The target is bacterial 8-oxo-dGTP diphosphatase 1, possibly a single domain of it.

Target sequence: MPTANMTTVYLIRHAEALAREDWSEDDRDRPLTEKGRKQAFQLAQRLRKSGIREVRTSPAHRCRETVVPLATALGVELLVDNDLFEGSGVLKLPTGEGAYALCSHGDNIPATLDALGVKWEKCKKGSVWKLELAKTGKVLYAEYIPPTS

Starting minibinder: SQLEEALKSLRWPVKNIGKSGNPDEMIELAELFLERLKEMVEKSKGNKKLQKEFEEIKKDLEKAKKRHEKRRKKEQ

Here is the predicted structure of the unmutated complex.
Amino acid sequence: MPTANMTTVYLIRHAEALAREDWSEDDRDRPLTEKGRKQAFQLAQRLRKSGIREVRTSPAHRCRETVVPLATALGVELLVDNDLFEGSGVLKLPTGEGAYALCSHGDNIPATLDALGVKWEKCKKGSVWKLELAKTGKVLYAEYIPPTS
Amino acid sequence: SQLEEALKSLRWPVKNIGKSGNPDEMIELAELFLERLKEMVEKSKGNKKLQKEFEEIKKDLEKAKKRHEKRRKKEQ
Repeated sequence: MPTANMTTVYLIRHAEALAREDWSEDDRDRPLTEKGRKQAFQLAQRLRKSGIREVRTSPAHRCRETVVPLATALGVELLVDNDLFEGSGVLKLPTGEGAYALCSHGDNIPATLDALGVKWEKCKKGSVWKLELAKTGKVLYAEYIPPTS
Repeated sequence: SQLEEALKSLRWPVKNIGKSGNPDEMIELAELFLERLKEMVEKSKGNKKLQKEFEEIKKDLEKAKKRHEKRRKKEQ
């Protein structure tokens, strides 16, 4: 019998972005800092061998910049998902077999962890919450992975 | 576009290979990026800016690899 009842979700908070006071244009276009770009490449180095089959991102430029290196390393198209955008609240997680990366924001990821009953203390920019989910959506395992830098 | 963003994302690591804690791993990943992006750049043959950026990054990576190889021989 197949054991294909496990879903792994990497919830990625976008890397360090310019401070709002240093950016005068549309907030959706606010870019990563140089440190943020380093964090994005380090994220790809860390996760490229993790079996991730799909990378989804908030439309915010800072989120796209965070996970474009990962999507490139994996050889997959980066999928923009408006439901990952800032202010969306509890995120709808994939339920299919395999591993998925979702890049979102510092409001949505904690809200999602709360809804899942996962205790959390940290959700730093550039960090990853790794979740393993049963077919029912129940959380079997949760791990905080801090930003590499 | 994803292609443009991916090419841009290579500038930092290629520039900083000598300053990384694991230059061999950084080179390996940069080469993987270039390999995966090559087909997309070829399909964008009418976009001279992207072609130029790809070739510049490729050239810079080769220079960084040569510096790393020279450093490795010196340590032998």

All structures and all effects of substitutions described here are computed predictions, not measurements.

## Design 1

Under Ser1→Gln/Glu25→Ser/Leu32→Trp, the binder's predicted affinity moves downward from the parent, the best design so far, which here is the starting sequence. Trp32 keeps leucine's contacts with target Arg48 and Ala73 and adds Ala44 and Gln45, but binder Glu28 loses its salt bridge to Arg48. Positions 1 and 25 lose only marginal contacts. The broken charge pair may contribute, though no substitution is isolated.

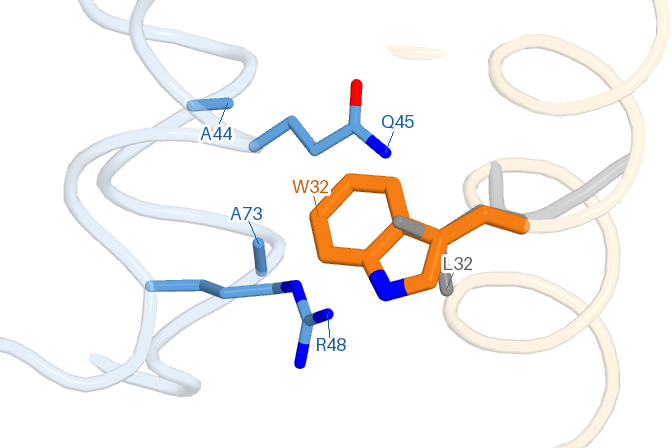
Leu32→Trp near target Ala44, Gln45, Arg48 and Ala73, with the old binder laid onto the new pose (old side chain gray, new orange, target residues blue). Dashes in these pictures mark polar contacts in a single prediction; the text goes by what most predictions agree on, which may be fewer bonds.

## Design 2

In the Glu28→Tyr/Leu29→Phe/Leu32→Phe variant, the predicted interaction is roughly preserved. On the binder's second helix, Phe29 extends leucine's packing on target Phe41 and Gln45 to Ala44, Arg48 and Ala73. However, Tyr28 cannot form the Arg48 salt bridge, Phe32 retains only Ala73, and binder Phe33 leaves Phe41. Gains and losses may cancel, and the parent stays.

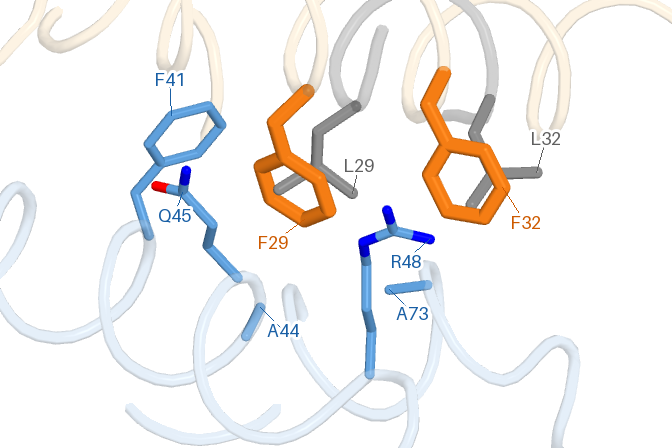
Leu29→Phe and Leu32→Phe beside target Phe41, Ala44, Gln45, Arg48 and Ala73.

## Design 3

Leu29→Phe/Ala30→Leu/Phe33→Met on the binder: predicted binding is sharply up on the parent. Phe29 again spreads across the target from Phe41 to Ala73. Leu30 reaches target Phe41, which alanine did not, and binder Met26 joins it. Met33 gives up Phe41 and Ala73 but keeps Pro69 and Thr72.

The hydrophobic side chains plausibly fit better as a set, enough to outweigh the loss of binder Glu28's salt bridge, though none can take sole credit. All three substitutions carry forward into the new parent.

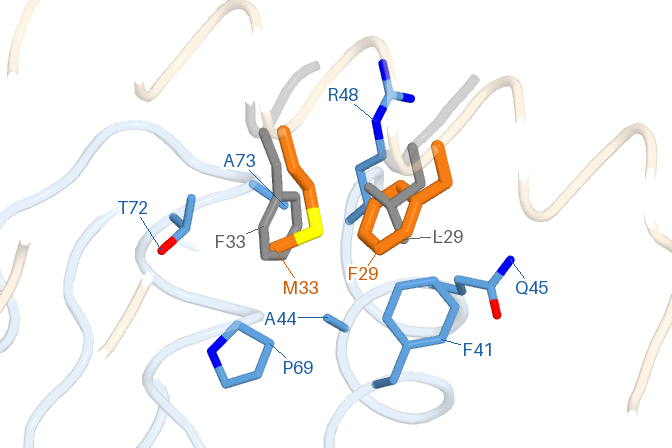
Leu29→Phe and Phe33→Met against the target surface that includes Phe41, Arg48, Pro69, Thr72 and Ala73.

## Design 4

Under Ala6→Val, predicted affinity moves downward. On the binder's first helix, valine adds target Val68 to alanine's contact with Thr72. Meanwhile binder Gln2 loses its hydrogen bonds to the backbone of target Val76 and Leu78, along with its packing on Glu77. The extra bulk may shift the helix and pull Gln2 off that loop.

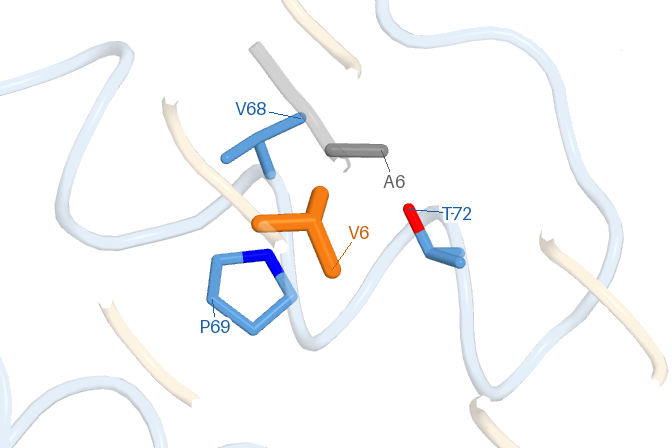
Ala6→Val beside target Val68, Pro69 and Thr72.

## Design 5

In the Ser9→Val variant, the modelled interaction is weakened. Serine only grazes target Val68 and Pro69, whereas valine packs against both, but binder Ala6 comes away from Thr72. A branched side chain here may disturb how the first helix lies, although the contacts do not settle the cause.

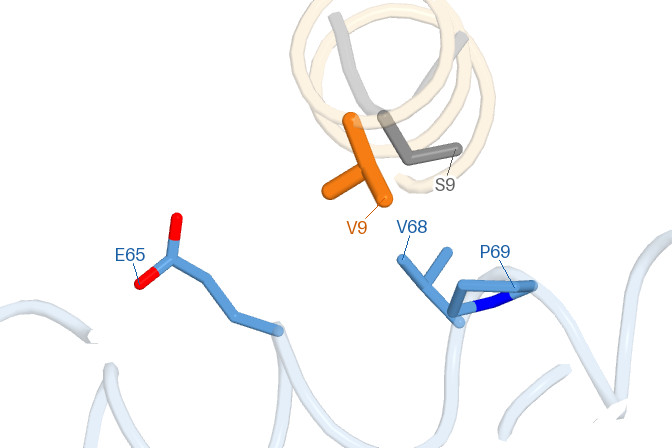
Ser9→Val near target Glu65, Val68 and Pro69.

## Design 6

Glu5→Asp/Met26→Gln/Leu32→Lys on the binder: predicted binding is down on the parent. Aspartate keeps the charge but seems too short for glutamate's salt bridge to target Arg64 and its packing on Val68. Polar Gln26 only brushes target Phe41, where methionine packed. Lys32 loses leucine's contact with target Arg48, perhaps through charge repulsion. Any of these losses could contribute.

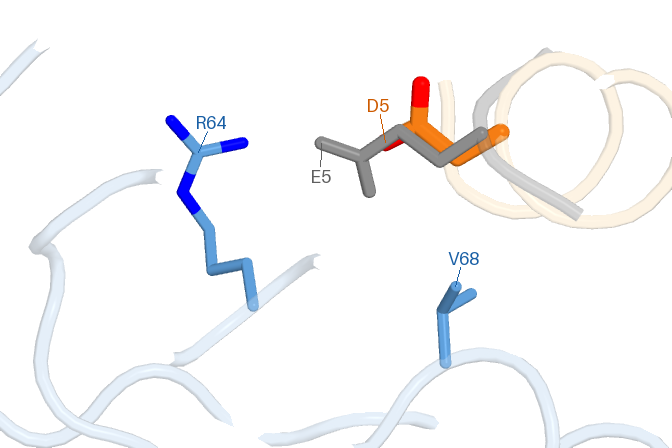
Glu5→Asp beside target Arg64 and Val68.

## Design 7

Under Gln2→Met/Glu25→Leu/Met26→Tyr, computed affinity falls. Met2 packs on target Ala71 and Glu77, but it has no amide to replace glutamine's hydrogen bonds to the Val76 and Leu78 backbone. Leu25 remains at the fringe of target Gln45, and Tyr26 keeps the Phe41 contact. The missing hydrogen bonds are the likeliest cost.

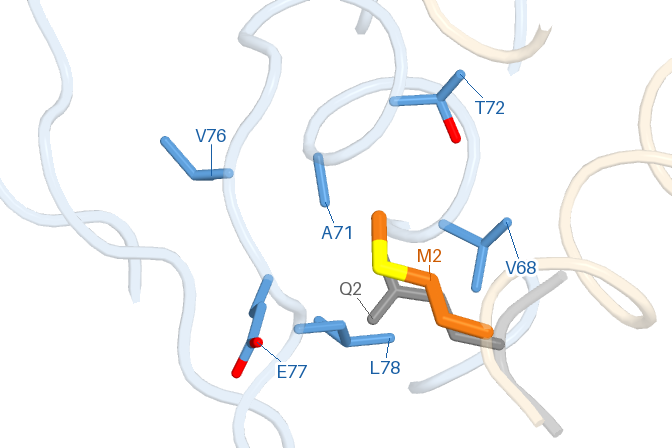
Gln2→Met near target Ala71, Thr72, Val76, Glu77 and Leu78.

## Design 8

In the Met33→Tyr variant, the predicted interaction is weakened. Tyrosine keeps methionine's contacts with target Pro69 and Thr72 and adds Ala73, while binder Ser20 loses target Lys38. These small changes do not explain the drop. Flexible methionine may simply fit beside binder Phe29 and Leu30 more easily than a rigid ring does.

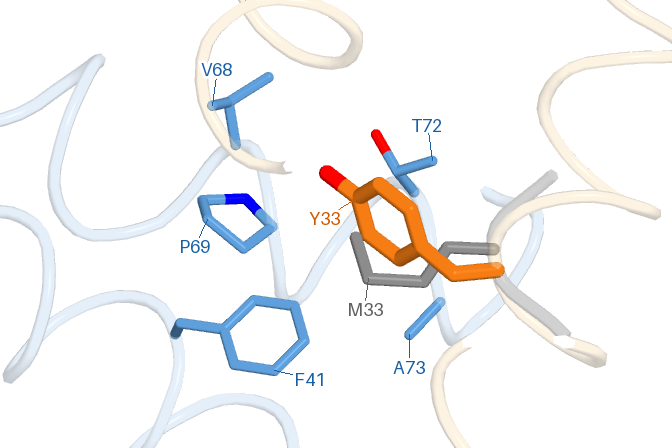
Met33→Tyr among target Phe41, Val68, Pro69, Thr72 and Ala73.

## Design 9

Gln2→Met/Glu5→Gln/Ser9→Ile on the binder: modelled binding is lower than the parent's. Met2 trades the backbone hydrogen bonds for packing on target Val68, Ala71 and Thr72. Neutral Gln5 exchanges the Arg64 salt bridge for a hydrogen bond to target His61. Ile9 reaches target Arg37, Phe41 and Pro69, while binder Trp12 loses Glu34. The added packing apparently fails to repay the lost polar interactions.

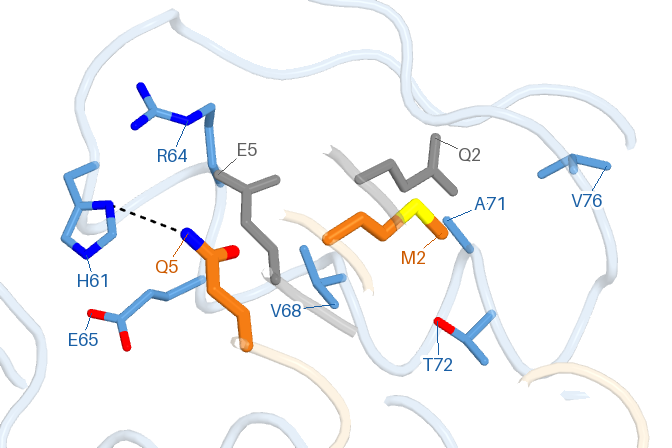
Gln2→Met and Glu5→Gln near target His61, Arg64, Val68, Ala71, Thr72 and Val76.

## Design 10

Under Arg36→Met, predicted affinity hardly moves. On the second helix, arginine packs on target Thr72 and hydrogen-bonds to the backbone of Ala73, whereas methionine only skims the stretch from Thr72 to Gly75. That hydrogen bond seems to add little, perhaps because water competes for it at the interface's edge. The parent keeps arginine.

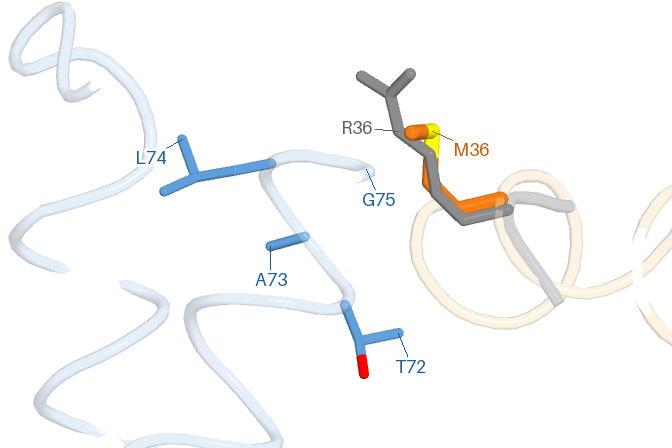
Arg36→Met beside target Thr72, Ala73, Leu74 and Gly75.

## Design 11

In the Arg36→Lys variant, the computed interaction is essentially preserved. Lysine retains the positive charge but loses the hydrogen bond, lying only loosely against target Thr72, Ala73 and Gly75. Together with the methionine result, this suggests that neither the charge nor that bond is critical. The parent is unchanged.

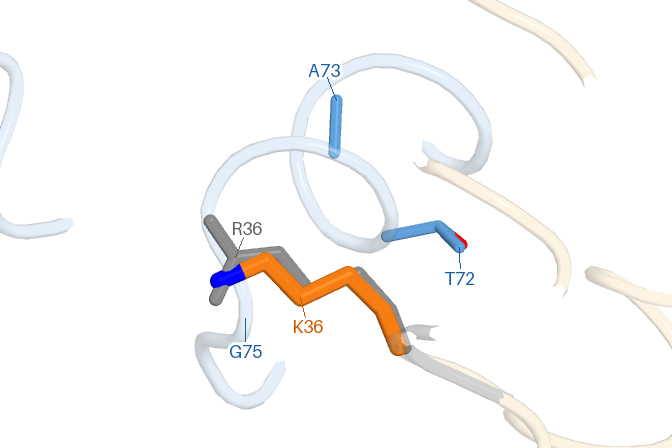
Arg36→Lys beside target Thr72, Ala73 and Gly75.

## Design 12

Ala6→Ile on the binder: predicted binding is far below the parent's. Like valine, isoleucine adds target Val68 to the Thr72 contact, and binder Gln2 again lets go of target Val76, Glu77 and Leu78. Binder Glu28 regains its salt bridge to Arg48 without rescuing the design. The larger side chain brings the larger penalty, which suggests that position 6 has little room.

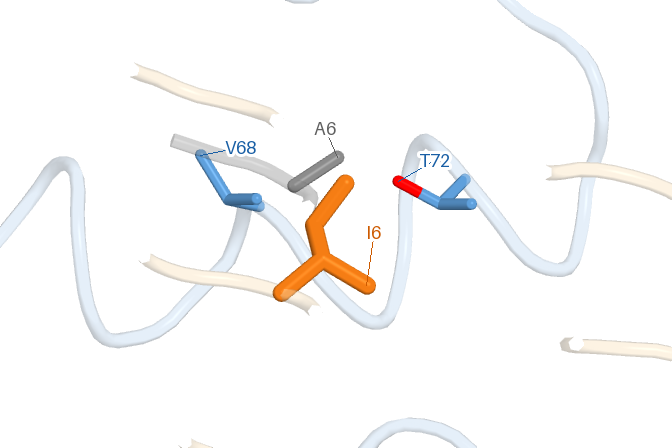
Ala6→Ile against target Val68 and Thr72.

## Design 13

Under Glu5→His, modelled affinity moves downward. Histidine packs on target His61 and Val68 but forms no salt bridge to Arg64, and binder Trp12 loses its hydrogen bond and packing with target Glu34. As with aspartate and glutamine, losing the Arg64 pairing accompanies a decline, this time from a single substitution. Both glutamate's charge and its reach appear useful.

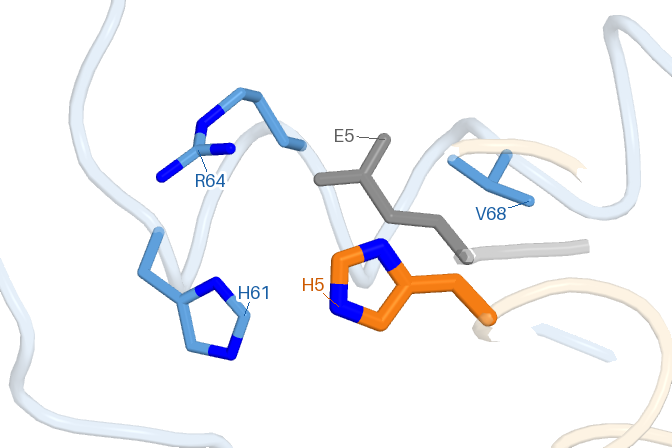
Glu5→His near target His61, Arg64 and Val68.

## Design 14

In the Gln2→Ala/Glu25→Leu/Phe29→Ile variant, the predicted interaction is greatly weakened. Ala2 makes no lasting contact where glutamine held the target loop. Ile29 keeps target Phe41, Gln45 and Arg48 but misses Ala44 and Ala73, which the phenyl ring reached. Leu25 now packs on target Gln45, probably a small return for eroding contacts on both binder helices.

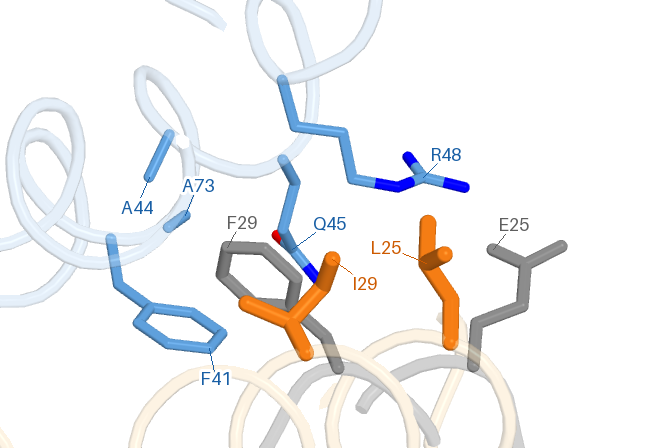
Phe29→Ile and Glu25→Leu beside target Phe41, Ala44, Gln45, Arg48 and Ala73.

## Design 15

Leu30→Phe/Leu32→Ile/Met33→Trp on the binder: computed binding is down steeply. Phe30 still packs on target Phe41, while Ile32 loosens the contact with Arg48. Trp33 adds target Phe41 and Ala73 and a hydrogen bond to the Pro69 backbone. These richer contacts do not account for the result. Crowding by the new rings is possible, in keeping with tyrosine at position 33.

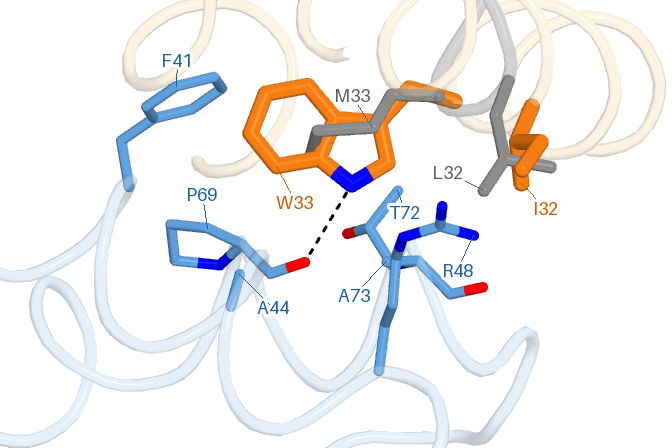
Met33→Trp and Leu32→Ile near target Phe41, Ala44, Arg48, Pro69, Thr72 and Ala73.

## Design 16

Under Ala6→Leu/Met26→Phe/Phe29→Leu, predicted affinity drops sharply. Leu6 sits on target Val68 and Pro69 instead of Thr72, binder Gln2 again detaches from the loop, and binder Glu5 comes close to the like-charged target Glu65. Phe26 adds target Gln45 to its Phe41 contact, but Leu29 loses Ala44 and Ala73. Bulk at position 6 and reduced coverage at 29 may both contribute.

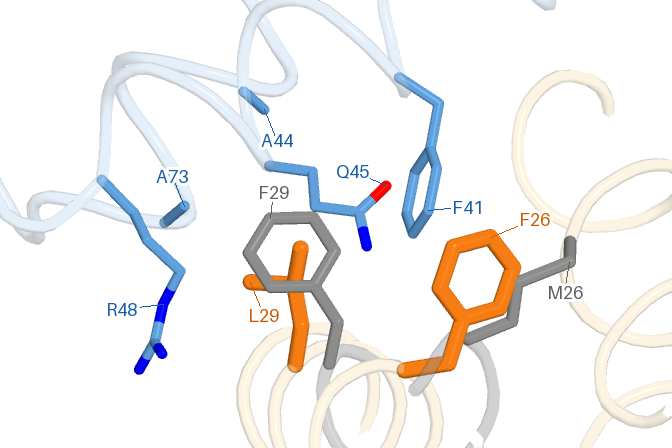
Phe29→Leu and Met26→Phe beside target Phe41, Ala44, Gln45, Arg48 and Ala73.

## Design 17

In the Phe29→Trp/Leu30→Val/Met33→Lys variant, the modelled interaction is much weaker. The binder cannot be placed reliably, so its new contacts are unknown. In the parent, these residues cover target Phe41, Pro69, Thr72 and Ala73. Enlarging one, shortening another and adding a charge at the third could plausibly disrupt that largely nonpolar fit.

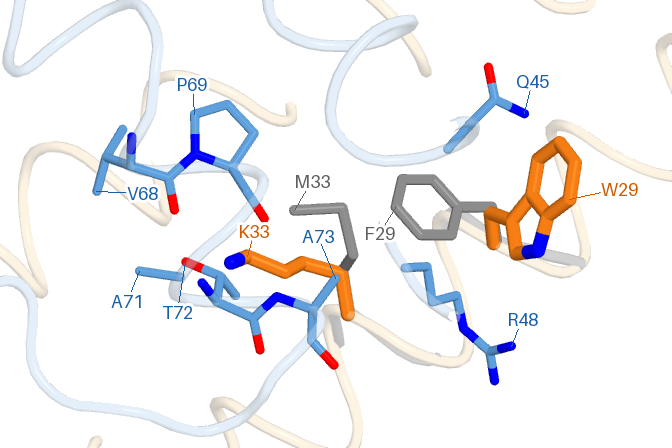
Phe29→Trp and Met33→Lys, with the variant laid onto the parent's pose, near target Gln45, Arg48, Pro69, Thr72 and Ala73.

## Design 18

Ala6→Trp/Pro13→Phe/Phe29→His on the binder: predicted binding is far down on the parent. Again no dependable pose emerges. Tryptophan goes where smaller increases in bulk have already fared poorly, and histidine replaces a broadly packed phenyl ring with a smaller, polar one. Either could be responsible, so little can be inferred about replacing Pro13, which rests on target Phe41 in the parent.

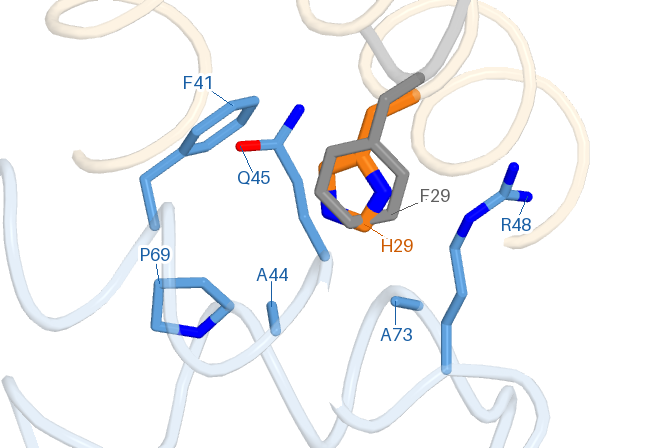
Phe29→His with target Phe41, Ala44, Gln45, Arg48, Pro69 and Ala73.

## Design 19

Under Pro13→Tyr, predicted affinity moves upward. Proline on the first helix packs only on target Phe41. Tyrosine keeps that contact, extends to Arg37 and Pro69, and hydrogen-bonds to the Arg37 backbone. Its ring and hydroxyl seem well matched to a nonpolar patch with a polar rim.

Binder Trp12 shifts from target Lys38 to Arg37 and loses its hydrogen bond to Glu34, binder Ala6 leaves Thr72, and binder Arg36 approaches the like-charged target Arg48. The gain apparently outweighs these costs, and Tyr13 is kept.

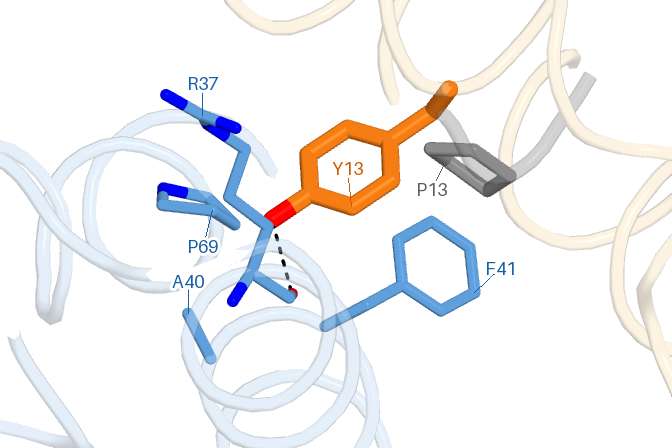
Pro13→Tyr among target Arg37, Ala40, Phe41 and Pro69.

## What the predictions favor

The best design overall is design 19, which carries Pro13→Tyr/Leu29→Phe/Ala30→Leu/Phe33→Met. It has a confidently modelled interface and is predicted to bind far better than the starting binder.

Final sequence: SQLEEALKSLRWYVKNIGKSGNPDEMIEFLELMLERLKEMVEKSKGNKKLQKEFEEIKKDLEKAKKRHEKRRKKEQ

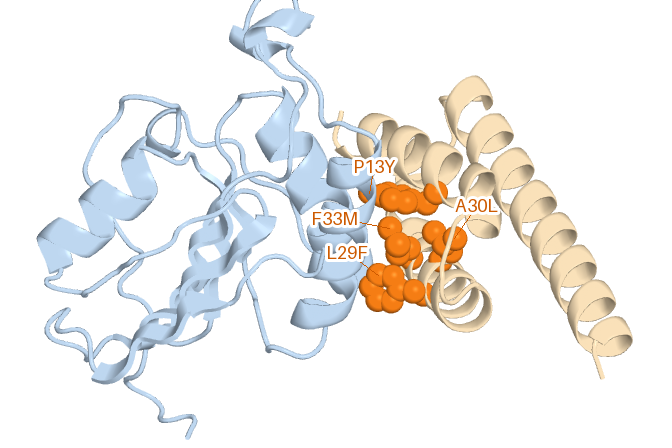
The final complex, with the target pale blue, the binder pale orange and the side chains that differ from the start as orange spheres.

The predictions favor a hydrophobic cluster around target Phe41, Pro69, Thr72 and Ala73. On the binder, Tyr13 supplies a ring and a backbone hydrogen bond, Phe29 spans the neighboring target helices, Met26 and Leu30 cover Phe41, and flexible Met33 lies over Pro69 and Thr72. Positions 29, 30 and 33 improve as a group, so their separate shares remain uncertain. Binder Trp12, Leu32 and Leu37 add packing around this core.

On the first helix, the predictions favor an amide at binder position 2 for the backbone of target Val76 and Leu78, glutamate at 5 for target Arg64, and small residues at 6 and 9. Position 36 tolerates arginine, lysine or methionine.

The changes to avoid are added bulk at binder positions 6 and 9, tyrosine or tryptophan at 33, and loss of the polar interactions at 2 and 5. Every design that replaces Phe29 also fares much worse, though always alongside other substitutions. Extra contacts alone are a poor guide to predicted affinity, especially when they displace existing hydrogen bonds or salt bridges.